# A nanobody against the aromatic face of CspA

The cold shock-like protein CspA posed an awkward chemical problem: its site was an open sheet of exposed aromatic rings, bordered by lysines and aspartates. A binder had to cover a greasy surface while accommodating charges of both signs around it. The structures and outcomes described here were computed, so they are plausible predictions that no experiment has checked.

The target sequence was: MDTGTVKWFNETKGFGFISPDNGGDDLFAHFSEIRGTGFKTLTDNQKVSYEVKRGPKGLQASNITPL

The starting nanobody, 126 residues long, was: QVQLQESGGGLVAAGGSLRLSCAASGNSFGYYMMGWYRQAPGKERELVASIDFFGDTNYADSVKGRFTISRDNAKNTVYLAMASLKPEDTAVYYCAATTDYKDKARLLTPEGYSYWGQGTQVTVSS

Computed backbone of the complex, before any changes:
């Protein structure tokens, strides 16, 4: 389980990027990976936990949980 | 972080062709906006072409129909195929990348890109 900060998220398009706390590459974040009943979106600068999975265009965030 | 390295520059006669390559590091390359910029002596760095992760492209008017940007996410590489080269295309060509593309209008200027290569010289002789 990793942590990071939402760099930006476009609620209309349903995607954005997370900046990892450990200094790795920014990770793609899709709304379908957001956990919880009330958290289908993210806000800029929001702290999150996540896991890394391989997506169709490279590594992306999964199981994204607002902290 | 992402590191970018251009190659493929050189001297070419007017009317000729070159293909530039930009090798990128990192595991999330397929989700980045990528672009090629160029800078001629005494001029500001200007956008040549950009490609987003959907594959949508944008070109400067001065290169439309002659240049083609493409990407190969399996090789973490972006290409610029240049045809019908003119002396006016002489410049240092830079590869650029960013994730800061929530507002694409920012990508009309170099300030919208976070990562830059060292540049490769293209010289077109008359």
């Amino acid at each position: 389980m990793d942590t990071g900060t939402v760099k930006w998220f476009n609620e209309t398009k349903g995607f954005g990027f997370i900046s990892p706390d450990n200094g790795g590459d920014d990770l793609f974040a899709h709304f379908s990976e957001i956990r919880g009943t009330g958290f289908k979106t993210l806000t800029d600068n929001q702290k999150v936990s996540y896991e890394v999975k391989r997506g169709p265009k490279g590594l992306q965030a999964s199981n994204i949980t607002p902290l | 972080q992402v590191q970018l390295q251009e190659s493929g520059g050189g001297l070419v006669a007017a009317g000729g062709s070159l293909r530039l390559s930009c090798a990128a590091s990192g595991n999330s390359f397929g989700y980045y906006m990528m672009g090629w910029y160029r800078q001629a002596p005494g001029k500001e760095r200007e956008l040549v072409a950009s490609i987003d992760f959907f594959g949508d492209t944008n070109y400067a008017d001065s290169v439309k129909g002659r240049f083609t940007i493409s990407r190969d996410n399996a090789k973490n590489t972006v290409y610029l195929a240049m045809a019908s080269l003119k002396p006016e295309d002489t410049a240092v060509y830079y590869c650029a990348a960013t994730t800061d593309y929530k507002d694409k209008a920012r990508l009309l200027t170099p300030e919208g890109y976070s990562y830059w290569g060292q540049g490769t010289q293209v010289t077109v002789s008359s």

Numbering runs sequentially along each chain, with no antibody scheme. In the starting model, the binder's CDR1 loop ran beside target Lys57 to Gln60, CDR2 lay on target Phe15 and Phe28, and CDR3 covered target Trp8 and Phe17. Each round altered the best design so far, called the parent sequence.

## CDR1 and the charged rim

Round 1 changed serine 28 to arginine, tyrosine 31 to glycine and aspartate 100 to tyrosine. The predicted verdict was strongly destabilizing for binding. Binder Ser28 had hydrogen-bonded to the backbone of target Leu59, Tyr31 had rested on target Phe17 and Phe28, and Asp100 had formed a salt bridge with target Lys7. The variant could not be placed reliably, and the blame could not be divided.

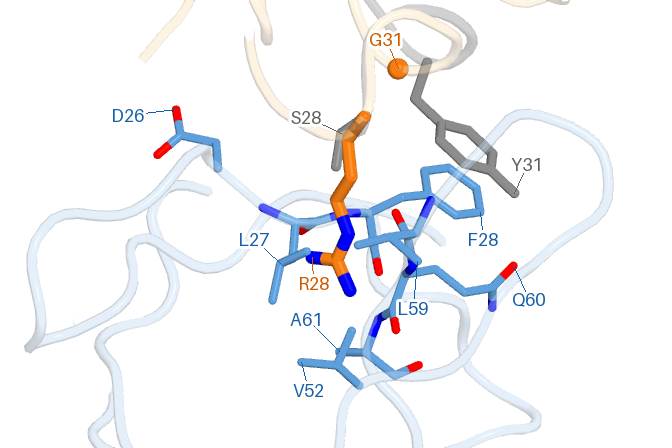
Serine 28 to arginine and tyrosine 31 to glycine are overlaid on the parent pose, with old side chains gray, new ones orange, and target residues including Phe28, Leu59 and Gln60 blue. Here and below, any dashes link polar atoms that lie close in one sampled model; the description keeps to bonds found in a majority of the models.

Round 2 evaluated serine 28 to threonine. This binder was predicted to bind more strongly than the parent sequence, and replaced it. Thr28 gave up the hydrogen bond and only grazed target Asp25, Asp26, Leu27 and Leu59. However, binder Tyr32 now met target Phe17 and hydrogen-bonded to the backbone of target Asp26, so the branched threonine may have helped by resettling the loop.

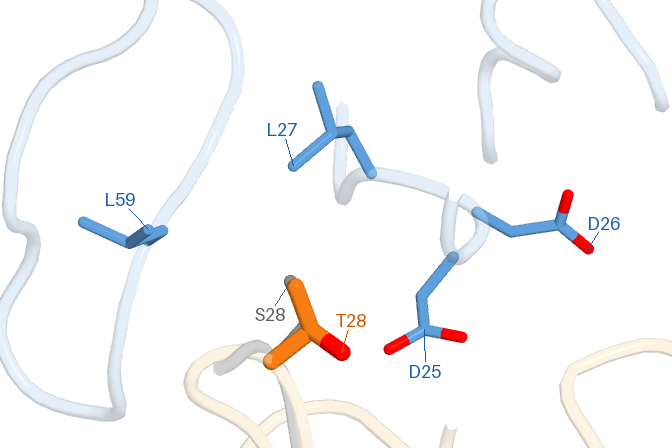
Serine 28 to threonine is shown beside target Asp25, Asp26, Leu27 and Leu59.

Round 3 took glycine 30 to glutamate and lysine 102 to phenylalanine, and the prediction was, in short, far worse. Binder Gly30 had made a main-chain hydrogen bond with target Lys57, while Lys102 had lain on target Trp8 and paired with target Asp44. No dependable complex emerged. Crowding at the glycine or loss of the salt bridge could have been responsible.

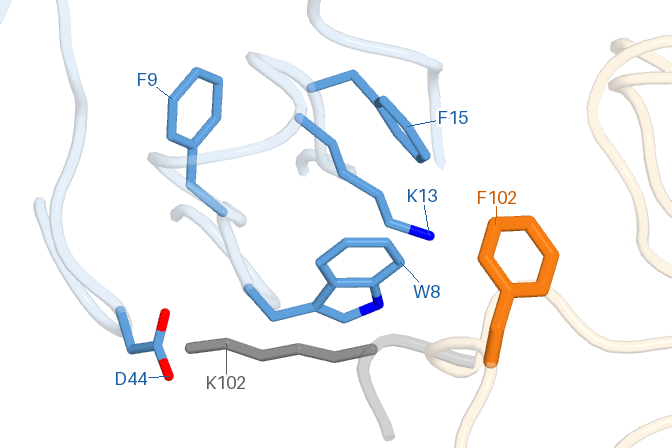
Lysine 102 to phenylalanine is overlaid on the parent pose near target Trp8, Phe9 and Asp44.

## CDR2 and the CDR3 approach to target Lys7

Round 4 changed phenylalanine 53 to leucine, threonine 99 to serine and aspartate 100 to asparagine. The computed verdict was stabilizing, and all three were carried forward. Binder Leu53 still covered target Phe15 and Phe28 but let go of Lys57. Binder Ser99 kept its hydrogen bonds to target Trp8 and Asp26 and lost the one to Lys7, which binder Asn100 touched without a salt bridge. Elsewhere, binder Val2 and Tyr115 reached target Asp25, perhaps offsetting those losses. No single substitution could be credited.

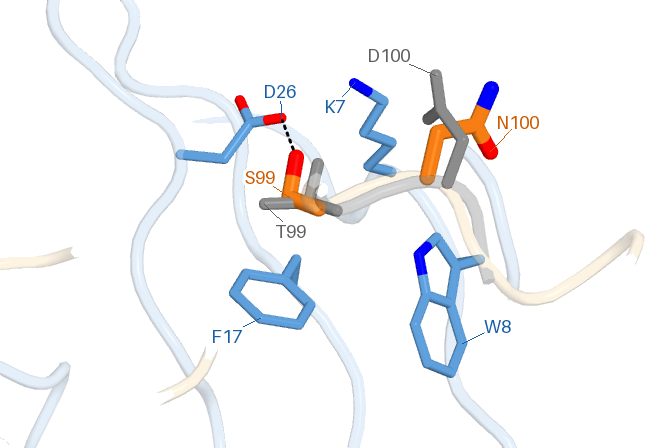
Threonine 99 to serine and aspartate 100 to asparagine are shown with target Lys7, Trp8, Phe17 and Asp26.

Round 5 tested the reversal of asparagine 100 to aspartate. Modelled binding was stronger, and this became the parent sequence. Either residue simply rested against target Lys7, and the original salt bridge did not reappear. A negative charge near that lysine plausibly helped anyway, although binder Lys104 also moved back near the like-charged target Lys13.

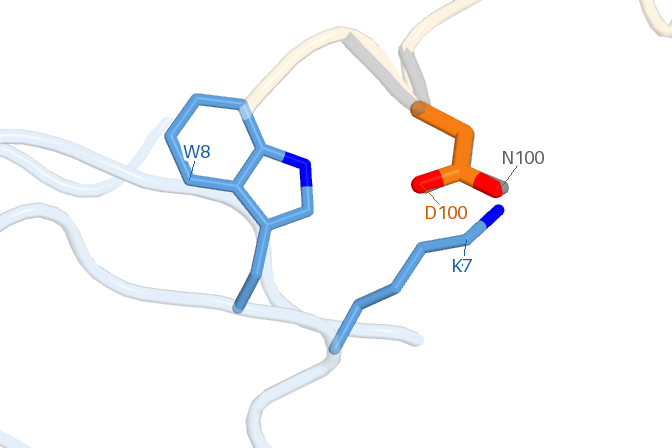
Asparagine 100 to aspartate is shown beside target Lys7 and Trp8.

## The outer reaches of the loops

For round 6, threonine 28 to serine, lysine 102 to arginine and arginine 106 to serine, my one-word summary of the prediction would be neutral. Binder Arg102 reproduced the lysine's contacts with target Trp8, the Phe9 backbone and Asp44, suggesting that either long cation suited this spot. Binder position 28 remained marginal, and 106 had no lasting contact before or after. The parent sequence stayed.

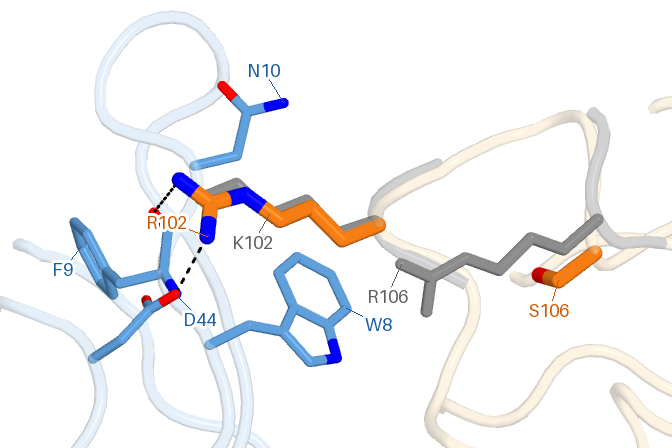
Lysine 102 to arginine and arginine 106 to serine are shown with target Trp8, Phe9 and Asp44.

Round 7 changed glutamate 111 to serine. The predicted verdict was neutral, and the substitution was not kept. Neither side chain engaged the target consistently, which probably explained why removing this CDR3 charge mattered so little.

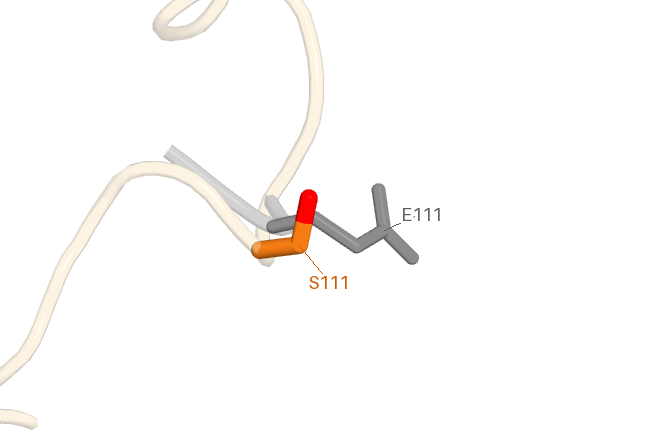
Glutamate 111 to serine is shown with no target residue near enough to draw.

## Around target Phe17 and Asp26

Round 8 evaluated tyrosine 31 to glycine alone. This binder was expected to bind far more weakly than the parent sequence. The tyrosine had bridged target Phe17 and Phe28 to the loop at Lys57 and Gly58, hydrogen-bonding to the target's Lys57 backbone and Gln60. Without it, the model found no convincing placement. This loss alone could have sufficed to sink round 1.

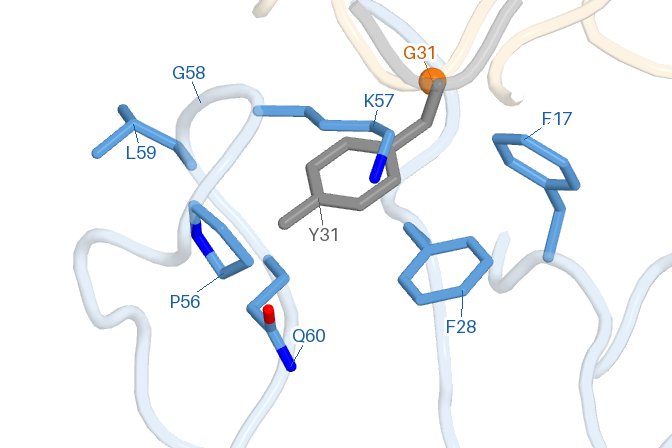
Tyrosine 31 to glycine is overlaid on the parent pose among target Phe17, Phe28, Lys57 and Gln60.

Round 9 took serine 99 to tyrosine, and the prediction, put briefly, was far worse. The small binder serine had fitted against target Phe17 and Asp26, hydrogen-bonding to the aspartate. The variant's pose was uncertain, but a bulky ring probably could not reproduce that close polar fit.

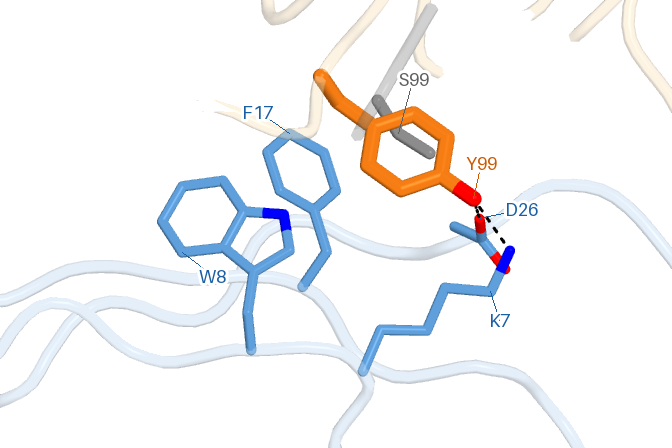
Serine 99 to tyrosine is shown with target Lys7, Trp8, Phe17 and Asp26.

Round 10 changed asparagine 27 to histidine, threonine 28 to asparagine and tyrosine 31 to histidine. The computed verdict was severely destabilizing, with no trustworthy pose. Binder Asn27 had held target Leu59 through packing and a main-chain hydrogen bond. Given round 8, I suspected that the smaller histidine could not replace binder Tyr31, though its neighbours may have contributed.

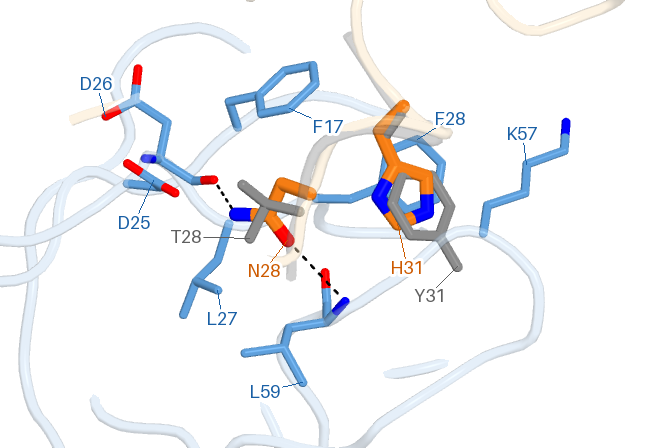
Tyrosine 31 to histidine and threonine 28 to asparagine are shown near target Phe17, Phe28, Lys57 and Leu59.

Round 11 tested tyrosine 32 to histidine, phenylalanine 54 to methionine and aspartate 100 to tyrosine. Predicted binding fell far below that of the parent sequence. The old side chains had touched target Phe17, Phe15 and Lys7, respectively. With no credible arrangement to inspect, the cause remained unresolved.

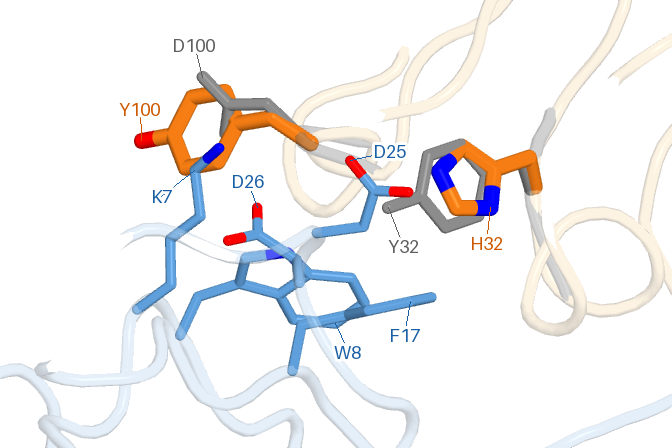
Tyrosine 32 to histidine and aspartate 100 to tyrosine are shown near target Lys7, Phe17 and Asp26.

Round 12 paired tyrosine 32 to serine with serine 99 to tyrosine, and I would sum up the prediction as much worse. Binder Ser32 no longer reached target Phe17 or Asp26. Binder Tyr99 touched both and kept the backbone bond to target Trp8, but lost the hydrogen bond to Asp26. New CDR1 contacts with target Gly58 and Leu59 apparently could not compensate.

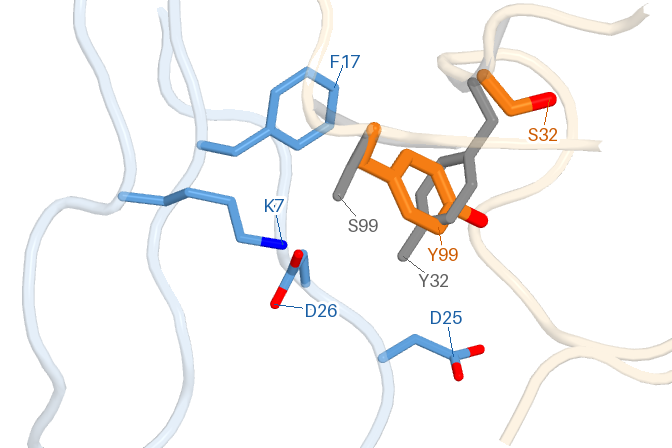
Serine 99 to tyrosine and tyrosine 32 to serine are shown with target Lys7, Phe17, Asp25 and Asp26.

## The patch at target Trp8 and Phe15

Round 13 changed tyrosine 101 to leucine. The predicted verdict was destabilizing. The binder's CDR3 tyrosine had spanned target Trp8, Phe15 and Phe17, whereas leucine reached only Trp8. Hydrophobicity without the breadth of a ring seemed insufficient.

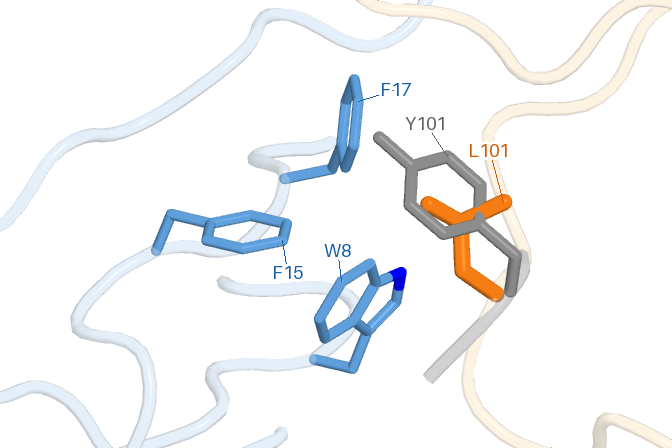
Tyrosine 101 to leucine is shown against target Trp8, Phe15 and Phe17.

Round 14 evaluated tyrosine 101 to isoleucine. This binder was modelled as binding more weakly than the parent sequence. Isoleucine retained target Trp8 and Phe15 but missed Phe17, again suggesting that an aliphatic side chain covered too little of the patch.

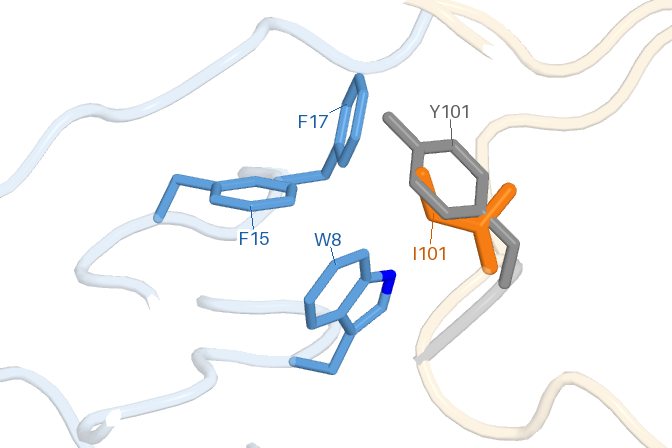
Tyrosine 101 to isoleucine is shown against target Trp8, Phe15 and Phe17.

Round 15 combined glycine 30 to serine, phenylalanine 54 to tryptophan and tyrosine 101 to tryptophan. In brief, the prediction was far worse. Both enlarged rings replaced residues touching target Phe15, so they may have crowded each other, while binder position 30 gained a side chain beside target Lys57. The complex was too uncertain to distinguish these explanations.

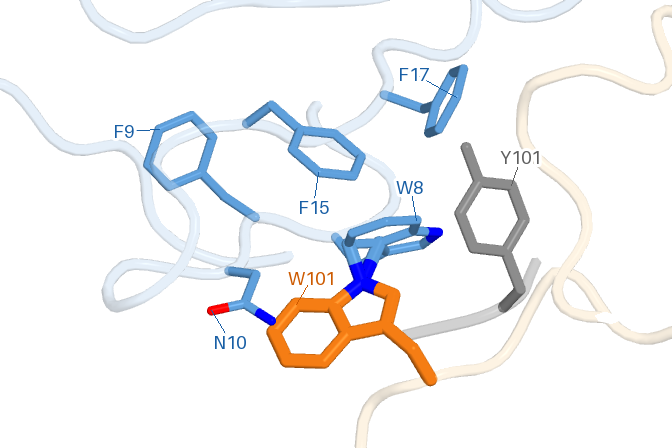
Tyrosine 101 to tryptophan is shown near target Trp8, Phe15 and Phe17.

Round 16 changed tyrosine 101 to asparagine. The computed verdict was strongly destabilizing. Like leucine, asparagine kept only target Trp8, yet the penalty was larger. A small polar amide was presumably a poorer partner for aromatic faces than a hydrocarbon.

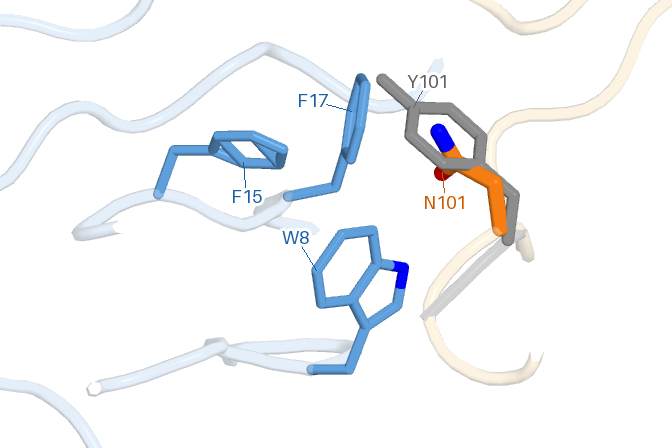
Tyrosine 101 to asparagine is shown against target Trp8, Phe15 and Phe17.

Round 17 evaluated phenylalanine 54 to valine with tyrosine 113 to tryptophan. This binder was predicted to bind more strongly than the parent sequence, and both substitutions were kept. Binder Val54 lost the contact with target Phe15, and position 113 had no persistent partner either way, so the contacts did not explain the gain. Binder Lys104 moved away from target Lys13, but that had also happened in losing rounds.

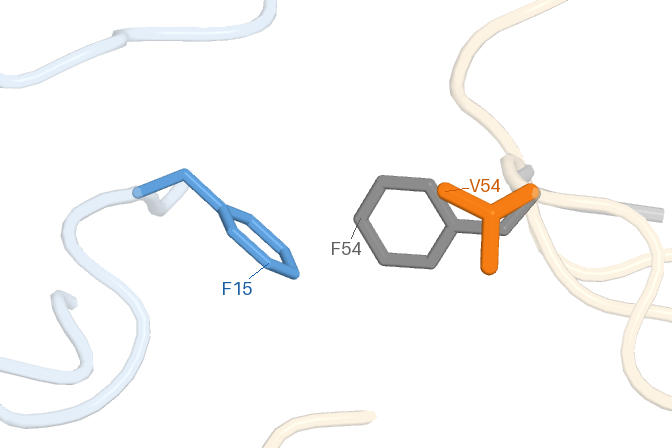
Phenylalanine 54 to valine is shown beside target Phe15.

## The interface as a whole

The round 17 design was the best overall, with a confidently modelled interface and a predicted standing far above the start. It carried serine 28 to threonine, phenylalanine 53 to leucine, phenylalanine 54 to valine, threonine 99 to serine and tyrosine 113 to tryptophan.

Its sequence was: QVQLQESGGGLVAAGGSLRLSCAASGNTFGYYMMGWYRQAPGKERELVASIDLVGDTNYADSVKGRFTISRDNAKNTVYLAMASLKPEDTAVYYCAATSDYKDKARLLTPEGWSYWGQGTQVTVSS

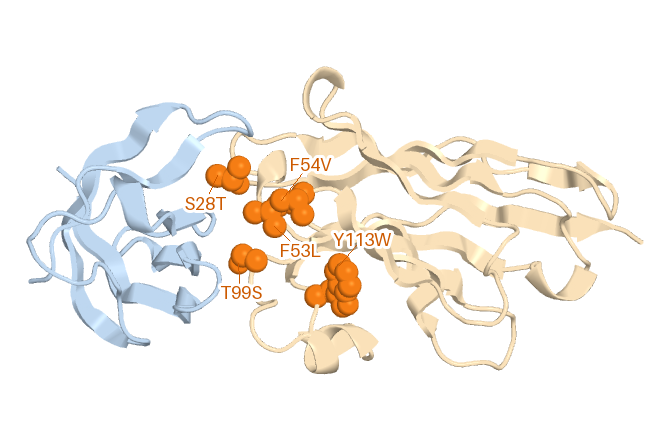
The final complex is shown with the target pale blue, the binder pale orange, and side chains that differ from the start as orange spheres.

The predictions favored a binder that met rings with rings: Tyr31 over target Phe17 and Phe28, Tyr101 across target Trp8, Phe15 and Phe17, and probably Tyr32 beside target Phe17 and Asp26. At the rim, they favored a small hydroxyl residue at binder position 99, aspartate at 100 near target Lys7, and lysine or arginine at 102 reaching target Asp44. Binder Asn27 and Gly30 supplied main-chain hydrogen bonds, though neither was varied alone.

Threonine at binder position 28 helped early, although serine later fared as well alongside other substitutions. CDR2 accepted smaller aliphatic residues at 53 and 54, so not every aromatic contact needed preserving. What the predictions most clearly argued against was stripping the side chain from binder Tyr31, trading Tyr101 for an aliphatic or small polar residue, and putting a bulky ring at position 99.